Client: How can a nanobody grip a surface where greasy side chains lie beside charged and polar loops?

Consultant: It has to cover the nonpolar parts without leaving buried polar groups short of partners. Our target is a metallo-beta-lactamase domain-containing protein from Panagrolaimus davidi, possibly just one domain of it. All the structures here are computed models, and the outcomes are predictions drawn from them, not measurements.

Client: The target sequence is: MLLLFQSNSTFLTPNVKIIKTPGHTSEDISVIVSNTDKYGTIAISGDIFISDKDIDFPMMWKKFSHDIHEQEHSRRELICAANFIVPGHGKVFKVSSEIKNGVNCGNNENGRNHGFSRGRFN

The starting nanobody is: QVQLVESGGGLVQAGGSLRLSCAASRRLSEESTMAWFRQAPGKEREFVAKIFVLFDFPTYGDSVKGRFTISRDKGKNTVYLQMDSLKPEDTAVYYCAAVEELEEYFDASDVDYWGQGTQVTVSS

The predicted pose of the binder on its target:
Amino acid sequence: MLLLFQSNSTFLTPNVKIIKTPGHTSEDISVIVSNTDKYGTIAISGDIFISDKDIDFPMMWKKFSHDIHEQEHSRRELICAANFIVPGHGKVFKVSSEIKNGVNCGNNENGRNHGFSRGRFN
Amino acid sequence: QVQLVESGGGLVQAGGSLRLSCAASRRLSEESTMAWFRQAPGKEREFVAKIFVLFDFPTYGDSVKGRFTISRDKGKNTVYLQMDSLKPEDTAVYYCAAVEELEEYFDASDVDYWGQGTQVTVSS
Repeated sequence: MLLLFQSNSTFLTPNVKIIKTPGHTSEDISVIVSNTDKYGTIAISGDIFISDKDIDFPMMWKKFSHDIHEQEHSRRELICAANFIVPGHGKVFKVSSEIKNGVNCGNNENGRNHGFSRGRFN
Repeated sequence: QVQLVESGGGLVQAGGSLRLSCAASRRLSEESTMAWFRQAPGKEREFVAKIFVLFDFPTYGDSVKGRFTISRDKGKNTVYLQMDSLKPEDTAVYYCAAVEELEEYFDASDVDYWGQGTQVTVSS
């Protein structure tokens, strides 16, 4: 019997949420913890982010990706949701405003197309 | 330096329960992860469960999911392992462990501090 998440996310507690973040495998999840004292919102991403270095060197994650387009979407969701990310194979890192701007977190792609800004993710 | 001291081990019949405790000699940083590993005779240490100190989020090894529960008492610098529905294959020395860095995946070689271990024996 197959029992799947019926939505892309579920809350474990009011400030701990599990979300589906496929791409490195077909079934990746990430844990988002909000309202932390030191980190604000922190995302535990597994290998959706290998390390902070894969932001500057995208082939580090693309080489091992099951589906690059899904993983790009999952990475964008985490970047836009979190102040800090715990990658699969590295230390926790801050999601800087430069990183958030590189994926256009403020610009919803639904019906609001602006000239695409070239970031290091593309 | 941190000293980790386990207690609560012993002999129990299959289907029974035990609760292990691990007291840390000082408050660990909120960036720490506390964990339980176990080692059966002739085998390598096996990950059992961990909990991130920052937000009390537990994860478990596949062999213990649904039967074991890790928890923490923040005020006492103590982590617990509630072991239910015990089986003879759970027989092992159980070690408390701490890693003083936020890392999602780690194995025994990444552990900064080990406890002395406490024996759990599950008889048929």

Consultant: Numbering runs sequentially along each chain, not by an antibody scheme. Replacements are always in the binder, and each trial is compared with the incumbent, the best design so far.

Client: Trial 1 makes p.Phe55Leu in CDR2, with p.Leu102Phe and p.Glu104Asp in CDR3. What do the original residues touch?

Consultant: We can't say, because the starting design has no reliable placement on the target. Predicted binding is weaker with these replacements. The variant can't be placed reliably either, so contacts offer no explanation.

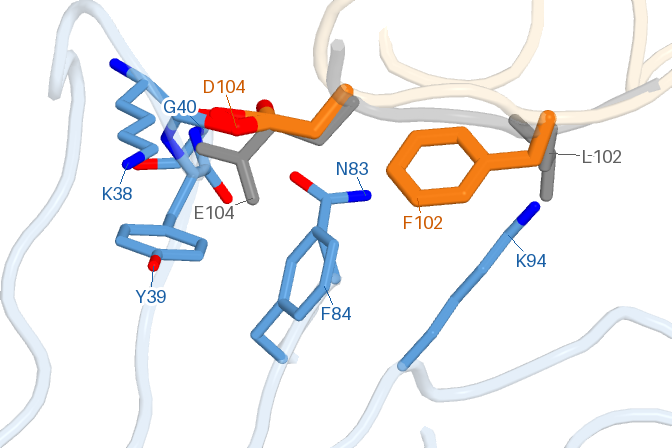
p.Glu104Asp and p.Leu102Phe near target Lys38, Tyr39 and Phe84, with the old binder laid onto the new pose, old side chains gray, new ones orange and target residues blue. These views use one predicted model apiece and draw its polar contacts as dashes; the text follows the consensus of the predictions, so the two can differ.

Client: Trial 2 makes p.Glu104Tyr and p.Tyr105Arg, again at CDR3 positions with no known partners.

Consultant: Predicted affinity rises sharply, and this becomes the incumbent. A defined complex appears, with Tyr104 lying against target Ile44, Gly46 and Gly88. Arg105 forms a salt bridge with target Asp47, hydrogen-bonds to the Gly88 backbone and His89, and rests against that histidine. Glycines probably leave room for a flat ring while arginine satisfies the polar groups alongside, though the credit belongs to the pair.

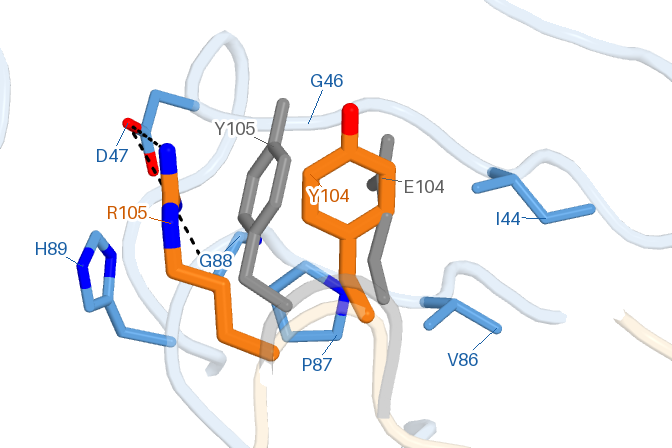
p.Glu104Tyr and p.Tyr105Arg beside target Ile44, Gly46, Asp47, Gly88 and His89.

Client: Trial 3 combines p.Glu31Asp in CDR1 with p.Phe55His.

Consultant: Glu31 lies against target Lys38 and Tyr39, pairing with the lysine's charge. Phe55 covers a hydrophobic patch on the target's strands: Val16, Val31, Val33 and Ile44. The variant is strongly disfavored by the calculation and has no dependable pose. A shorter acid and a more polar ring may together loosen this design's hold.

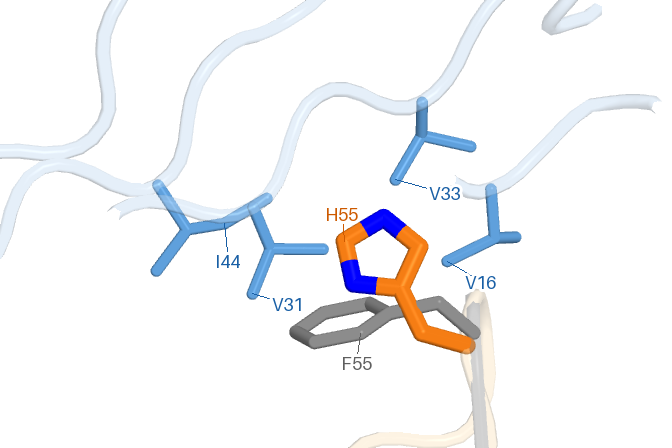
p.Phe55His near target Val16, Val31, Val33 and Ile44, with the variant laid onto the earlier pose.

Client: Trial 4 pairs p.Glu31Asp with p.Leu54Ile, where CDR2's leucine touches target Thr36.

Consultant: Predicted affinity is essentially unchanged, so the incumbent stays. Asp31 keeps the salt bridge to target Lys38 and adds a hydrogen bond to Tyr39, while Ile54 reaches target Thr36, Tyr39 and Ile42. Extra contacts need not bring a net gain. Still, aspartate looks tolerable here, which casts suspicion on the histidine in trial 3.

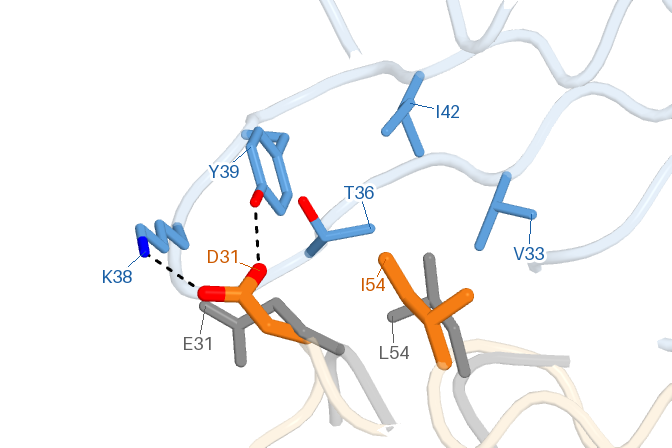
p.Glu31Asp and p.Leu54Ile among target Thr36, Lys38, Tyr39 and Ile42.

Client: What about p.Leu54Thr with p.Glu103Asp in trial 5?

Consultant: Leu54 rests on target Thr36, while CDR3's Glu103 only grazes target Val86, Gly90 and Lys91. This variant comes out far behind in the prediction, with no settled pose. Threonine offers less nonpolar surface and aspartate holds its charge nearer the backbone; either could matter.

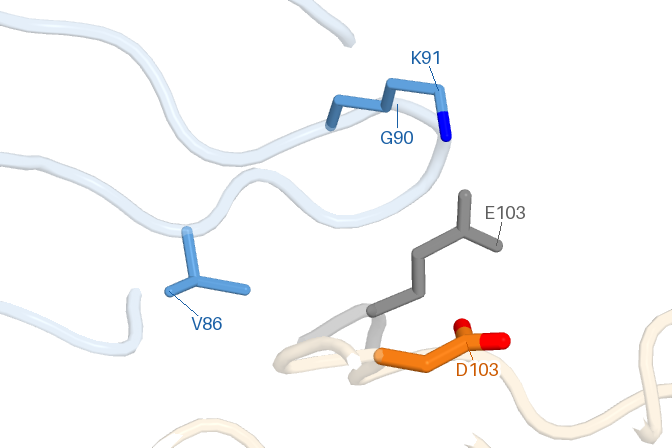
p.Glu103Asp near target Val86, Gly90 and Lys91.

Client: Trial 6 makes p.Phe55Arg, p.Leu102Ile and p.Glu103Asp.

Consultant: Phe55 sits on the hydrophobic patch, Leu102 contacts target Tyr39 and Val86, and Glu103 is peripheral. Predicted affinity falls steeply, and the binder's position becomes uncertain. Burying arginine's charge among valines is a plausible cause, although it is not tested alone.

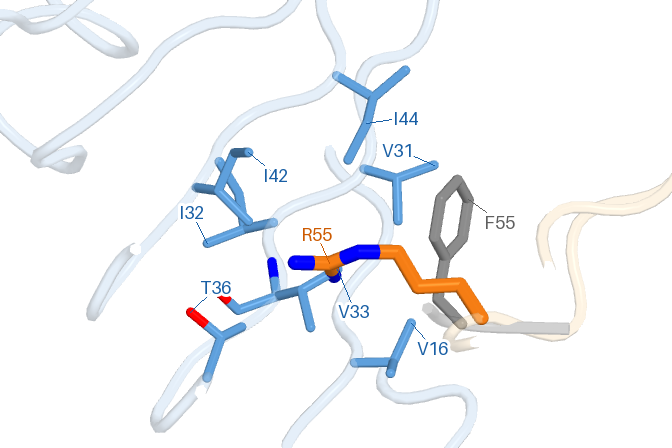
p.Phe55Arg near target Val16, Val31, Val33 and Ile44, with the variant laid onto the earlier pose.

Client: Trial 7 brings p.Phe57Asp in CDR2 and p.Tyr104His.

Consultant: Phe57 leans on target Leu12 and Val31, and Tyr104 on target Ile44 and the glycines. Predicted binding is much weaker, and no trustworthy complex emerges. Putting an acid on a greasy surface while shrinking the CDR3 ring probably undermines both contact areas.

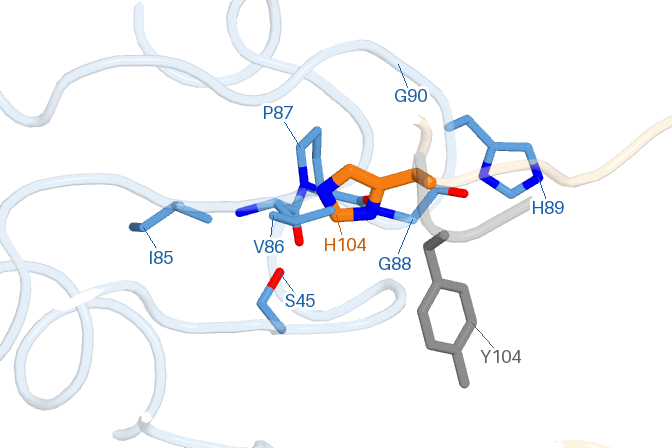
p.Tyr104His near target Val86, Pro87, Gly88 and His89, with the variant laid onto the earlier pose.

Client: In trial 8 we have p.Phe55Leu, p.Tyr104Leu and p.Arg105Tyr.

Consultant: The old rings both touch target Ile44, and Arg105 engages target Asp47, Gly88 and His89. The set is expected to reduce affinity greatly, and the model loses its defined pose. Tyrosine cannot replace arginine's salt bridge, and the leucines lack flat faces, so several losses may add up.

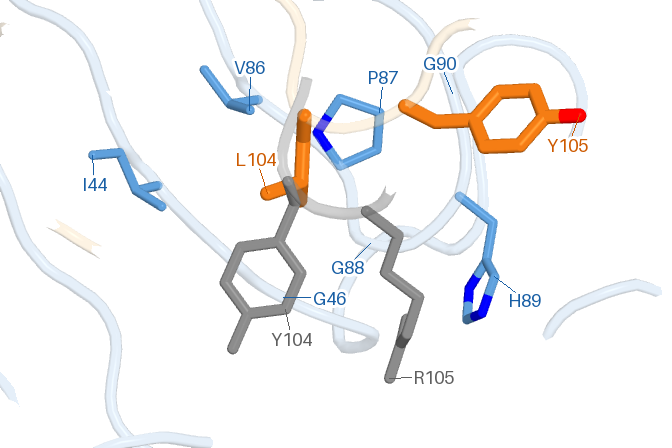
p.Tyr104Leu and p.Arg105Tyr near target Ile44, Gly46, Gly88 and His89.

Client: Trial 9 is p.Glu31Tyr with p.Phe57Leu.

Consultant: Glu31 pairs with target Lys38, and Phe57 covers target Leu12 and Val31. The calculation heavily disfavors the change and gives no reliable placement. Losing the acid that faces the lysine may be responsible, though the smaller residue at 57 could contribute.

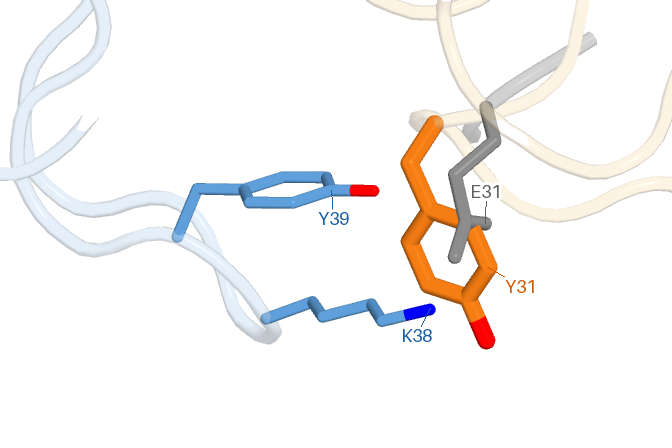
p.Glu31Tyr beside target Lys38 and Tyr39.

Client: Trial 10 takes p.Phe55Leu and p.Phe57Leu together.

Consultant: These phenylalanines cover adjoining parts of the target's strands and share target Val31. Predicted affinity drops a long way, leaving no convincing pose. Leucine is also hydrophobic, so the likely issue is shape or coverage when both rings go.

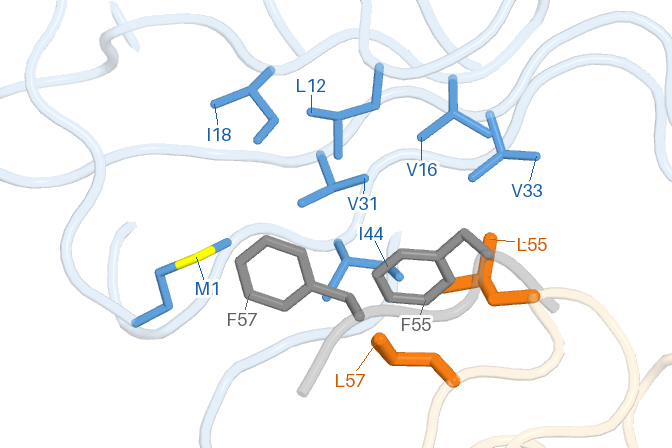
p.Phe55Leu and p.Phe57Leu near target Leu12, Val16, Val31, Val33 and Ile44.

Client: Trial 11 joins p.Phe57Leu to p.Glu103Leu.

Consultant: Again Phe57 starts on target Leu12 and Val31, while Glu103 skims target Val86, Gly90 and Lys91. The variant comes out far ahead in the prediction and is the new incumbent. Leu57 now touches target Met1, and Leu103 makes only the same glancing contacts, which hardly explains the gain. Since Leu57 also appears in two poorly rated variants, removing the charge at 103 may be what helps, but nothing isolates it.

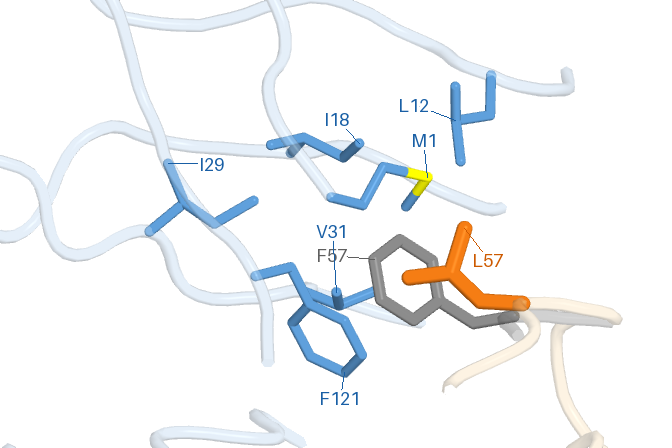
p.Phe57Leu near target Met1, Leu12 and Val31.

Client: Trial 12 applies p.Glu31Asp, p.Leu54Ile and p.Phe55His to that design.

Consultant: Here Glu31 pairs with target Lys38, Leu54 touches target Val33 and Thr36, and Phe55 covers the hydrophobic patch. Predicted binding is stronger, and all three are carried forward. Asp31 keeps the salt bridge and hydrogen-bonds to target Tyr39, Ile54 meets target Thr36 and Tyr39, and His55 retains phenylalanine's partners. Binder Glu30 gains contact with target Tyr39, and Leu57 settles on target Leu12 and Val31. Given trial 3, histidine's suitability seems to depend on its neighbors, perhaps including those at 54 and 57.

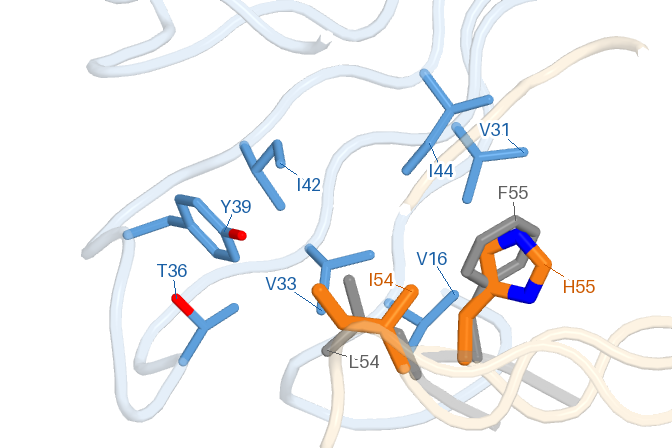
p.Phe55His and p.Leu54Ile against target Val16, Val31, Val33, Thr36, Tyr39 and Ile44.

Client: Trial 13 makes p.Asp31Phe and p.Ile54Val.

Consultant: Asp31 bonds to target Lys38 and Tyr39, and Ile54 lies on target Thr36 and Tyr39. Predicted affinity falls markedly. Phe31 finds no lasting partner, Val54 touches only target Val33, and binder Glu30 loses its hold on target Asp37. As in trial 9, a ring seems a poor substitute for the acid, though valine may share the blame.

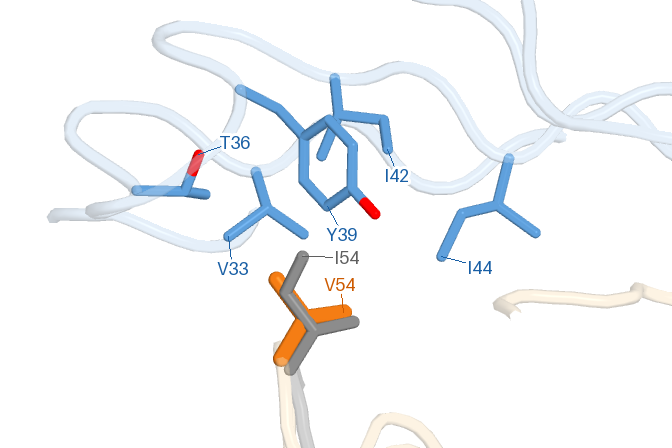
p.Ile54Val near target Val33, Thr36 and Tyr39.

Client: Trial 14 couples p.Ile54Val with p.Arg105Lys.

Consultant: Ile54 has those same partners, and Arg105 bonds to target Asp47, Gly88 and His89. This one comes out behind in the prediction. Lys105 preserves the salt bridge and histidine contacts but misses the Gly88 backbone. Val54 merely brushes the target, although binder Phe52 gains contact with target Ile44. Charge may do only part of arginine's job, with its branched head supplying further hydrogen bonding, but the valine clouds the comparison.

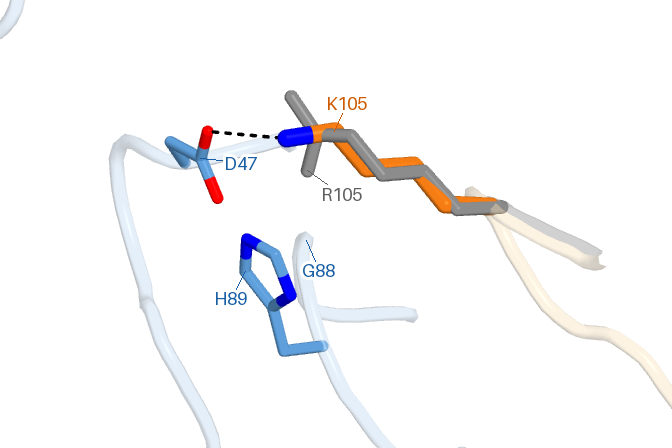
p.Arg105Lys beside target Asp47, Gly88 and His89.

Client: Trial 15 has p.Glu30Gln in CDR1 and p.His55Ile.

Consultant: Glu30 hydrogen-bonds to the backbone of target Asp37 and Lys38 and touches Tyr39, despite the nearby negative charge of Asp37. His55 occupies the hydrophobic patch. The pair is expected to reduce affinity substantially. Gln30 makes no stable contact, Ile55 keeps the valines but misses target Ile44, and Leu57 leaves target Leu12. New contacts from binder Phe52 to target Ile44 and binder Glu101 to target Lys91 evidently don't compensate. The backbone may prefer a charged acceptor, and the patch a ring.

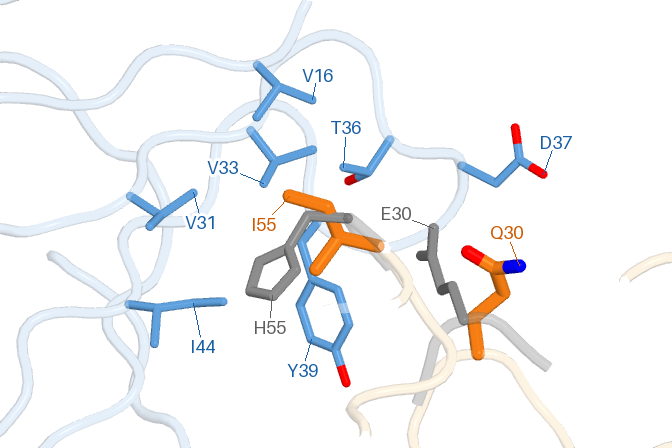
p.His55Ile and p.Glu30Gln near target Val16, Val31, Val33, Asp37, Tyr39 and Ile44.

Client: Trial 16 introduces p.His55Trp and p.Tyr104Trp, where both current rings touch target Ile44.

Consultant: Predicted binding is far weaker. Trp55 loses target Val16 and Val31, and Trp104 loses target Gly46. CDR3 picks up contacts with target Gly90, Lys91 and Val92, but Leu57 leaves the strands and Glu30 leaves target Tyr39. The bulkier rings probably shift the binder out of its fit.

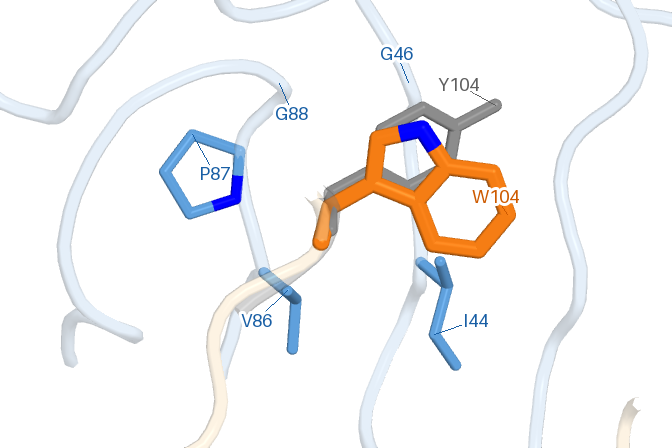
p.Tyr104Trp near target Ile44, Gly46 and Gly88.

Client: Trial 17 combines p.Glu30Asp, p.Ile54Val and p.Tyr104Trp.

Consultant: Glu30 holds the target backbone at Asp37 and Lys38, Ile54 meets target Thr36 and Tyr39, and Tyr104 covers target Ile44 and the glycines. The calculation disfavors this by a wide margin. Asp30 loses the hydrogen bonds yet stays near the like charge of target Asp37. Val54 touches only target Val33, and binder Phe52 reaches target Ile44. Trp104 keeps tyrosine's partners, so the shortened side chains are the likelier culprits.

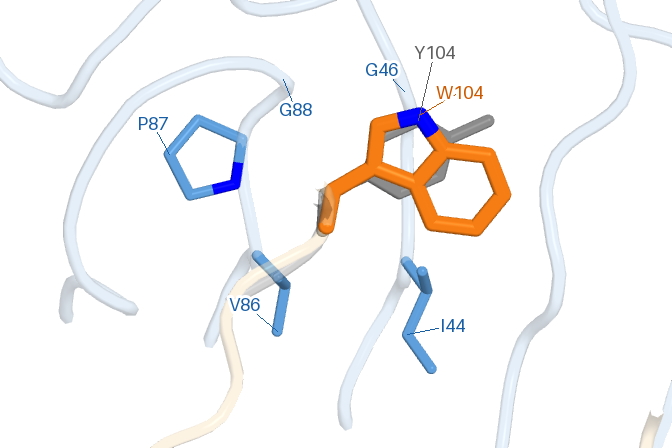
p.Tyr104Trp beside target Ile44, Gly46, Val86 and Gly88.

Client: Trial 18 makes p.Glu30Gly, p.Glu101Leu and p.Tyr104Val.

Consultant: Glu30 and Tyr104 sit as just described, and CDR3's Glu101 rests against target Lys91. Predicted affinity falls drastically, with no credible pose. Removing both acids and the ring plausibly strips too much support from CDR1 and CDR3 at once.

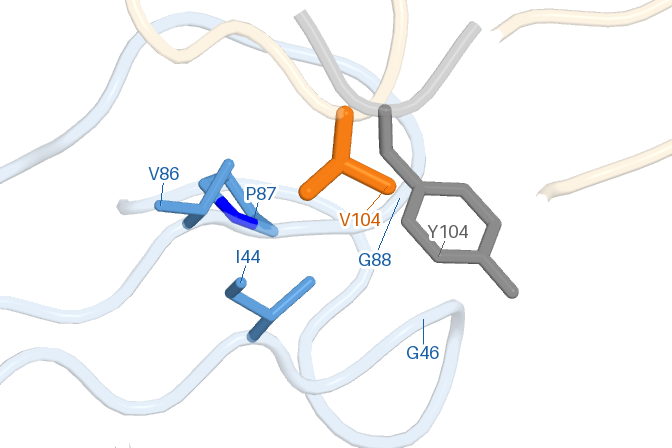
p.Tyr104Val near target Ile44, Gly46 and Gly88.

Client: Which design is best overall?

Consultant: The one from trial 12, which has a confidently modeled interface and comes out far ahead of the start in the prediction. It carries p.Glu31Asp, p.Leu54Ile, p.Phe55His, p.Phe57Leu, p.Glu103Leu, p.Glu104Tyr and p.Tyr105Arg.

Its sequence is: QVQLVESGGGLVQAGGSLRLSCAASRRLSEDSTMAWFRQAPGKEREFVAKIFVIHDLPTYGDSVKGRFTISRDKGKNTVYLQMDSLKPEDTAVYYCAAVEELLYRFDASDVDYWGQGTQVTVSS

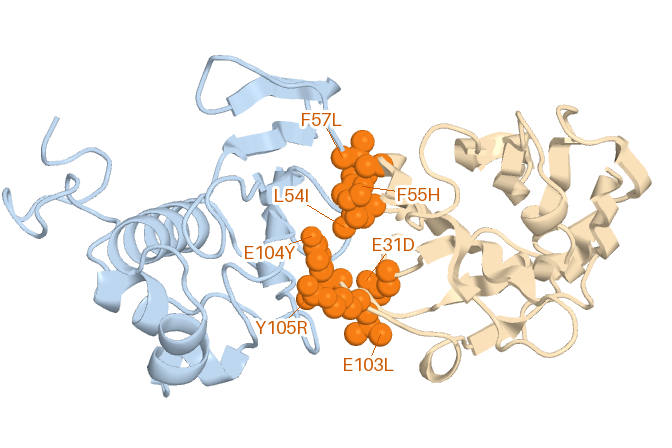
The whole final complex, with the target pale blue, the binder pale orange and side chains that differ from the start as orange spheres.

Client: So what does this target want from a binder?

Consultant: In CDR3, the predictions favor Tyr104 over target Ile44 and the glycines, beside Arg105 bonding to target Asp47, Gly88 and His89. Leu102 on target Tyr39 and Val86, Glu101 by target Lys91, and a leucine at the peripheral position 103 accompany them.

In CDR2, they favor a modest ring at 55 on the target's valines and Ile44: phenylalanine, or histidine with suitable neighbors. Isoleucine or leucine at 54 and a hydrophobic residue at 57 flank it. In CDR1, they favor glutamate at 30 to reach the target backbone and an acid at 31 facing target Lys38.

They argue against charges on the hydrophobic strands, aromatics at 31, shorter side chains at 30 or 54, paired tryptophans at 55 and 104, and giving up Tyr104 or Arg105. Every trial changes several residues, so these preferences are inferences from combinations.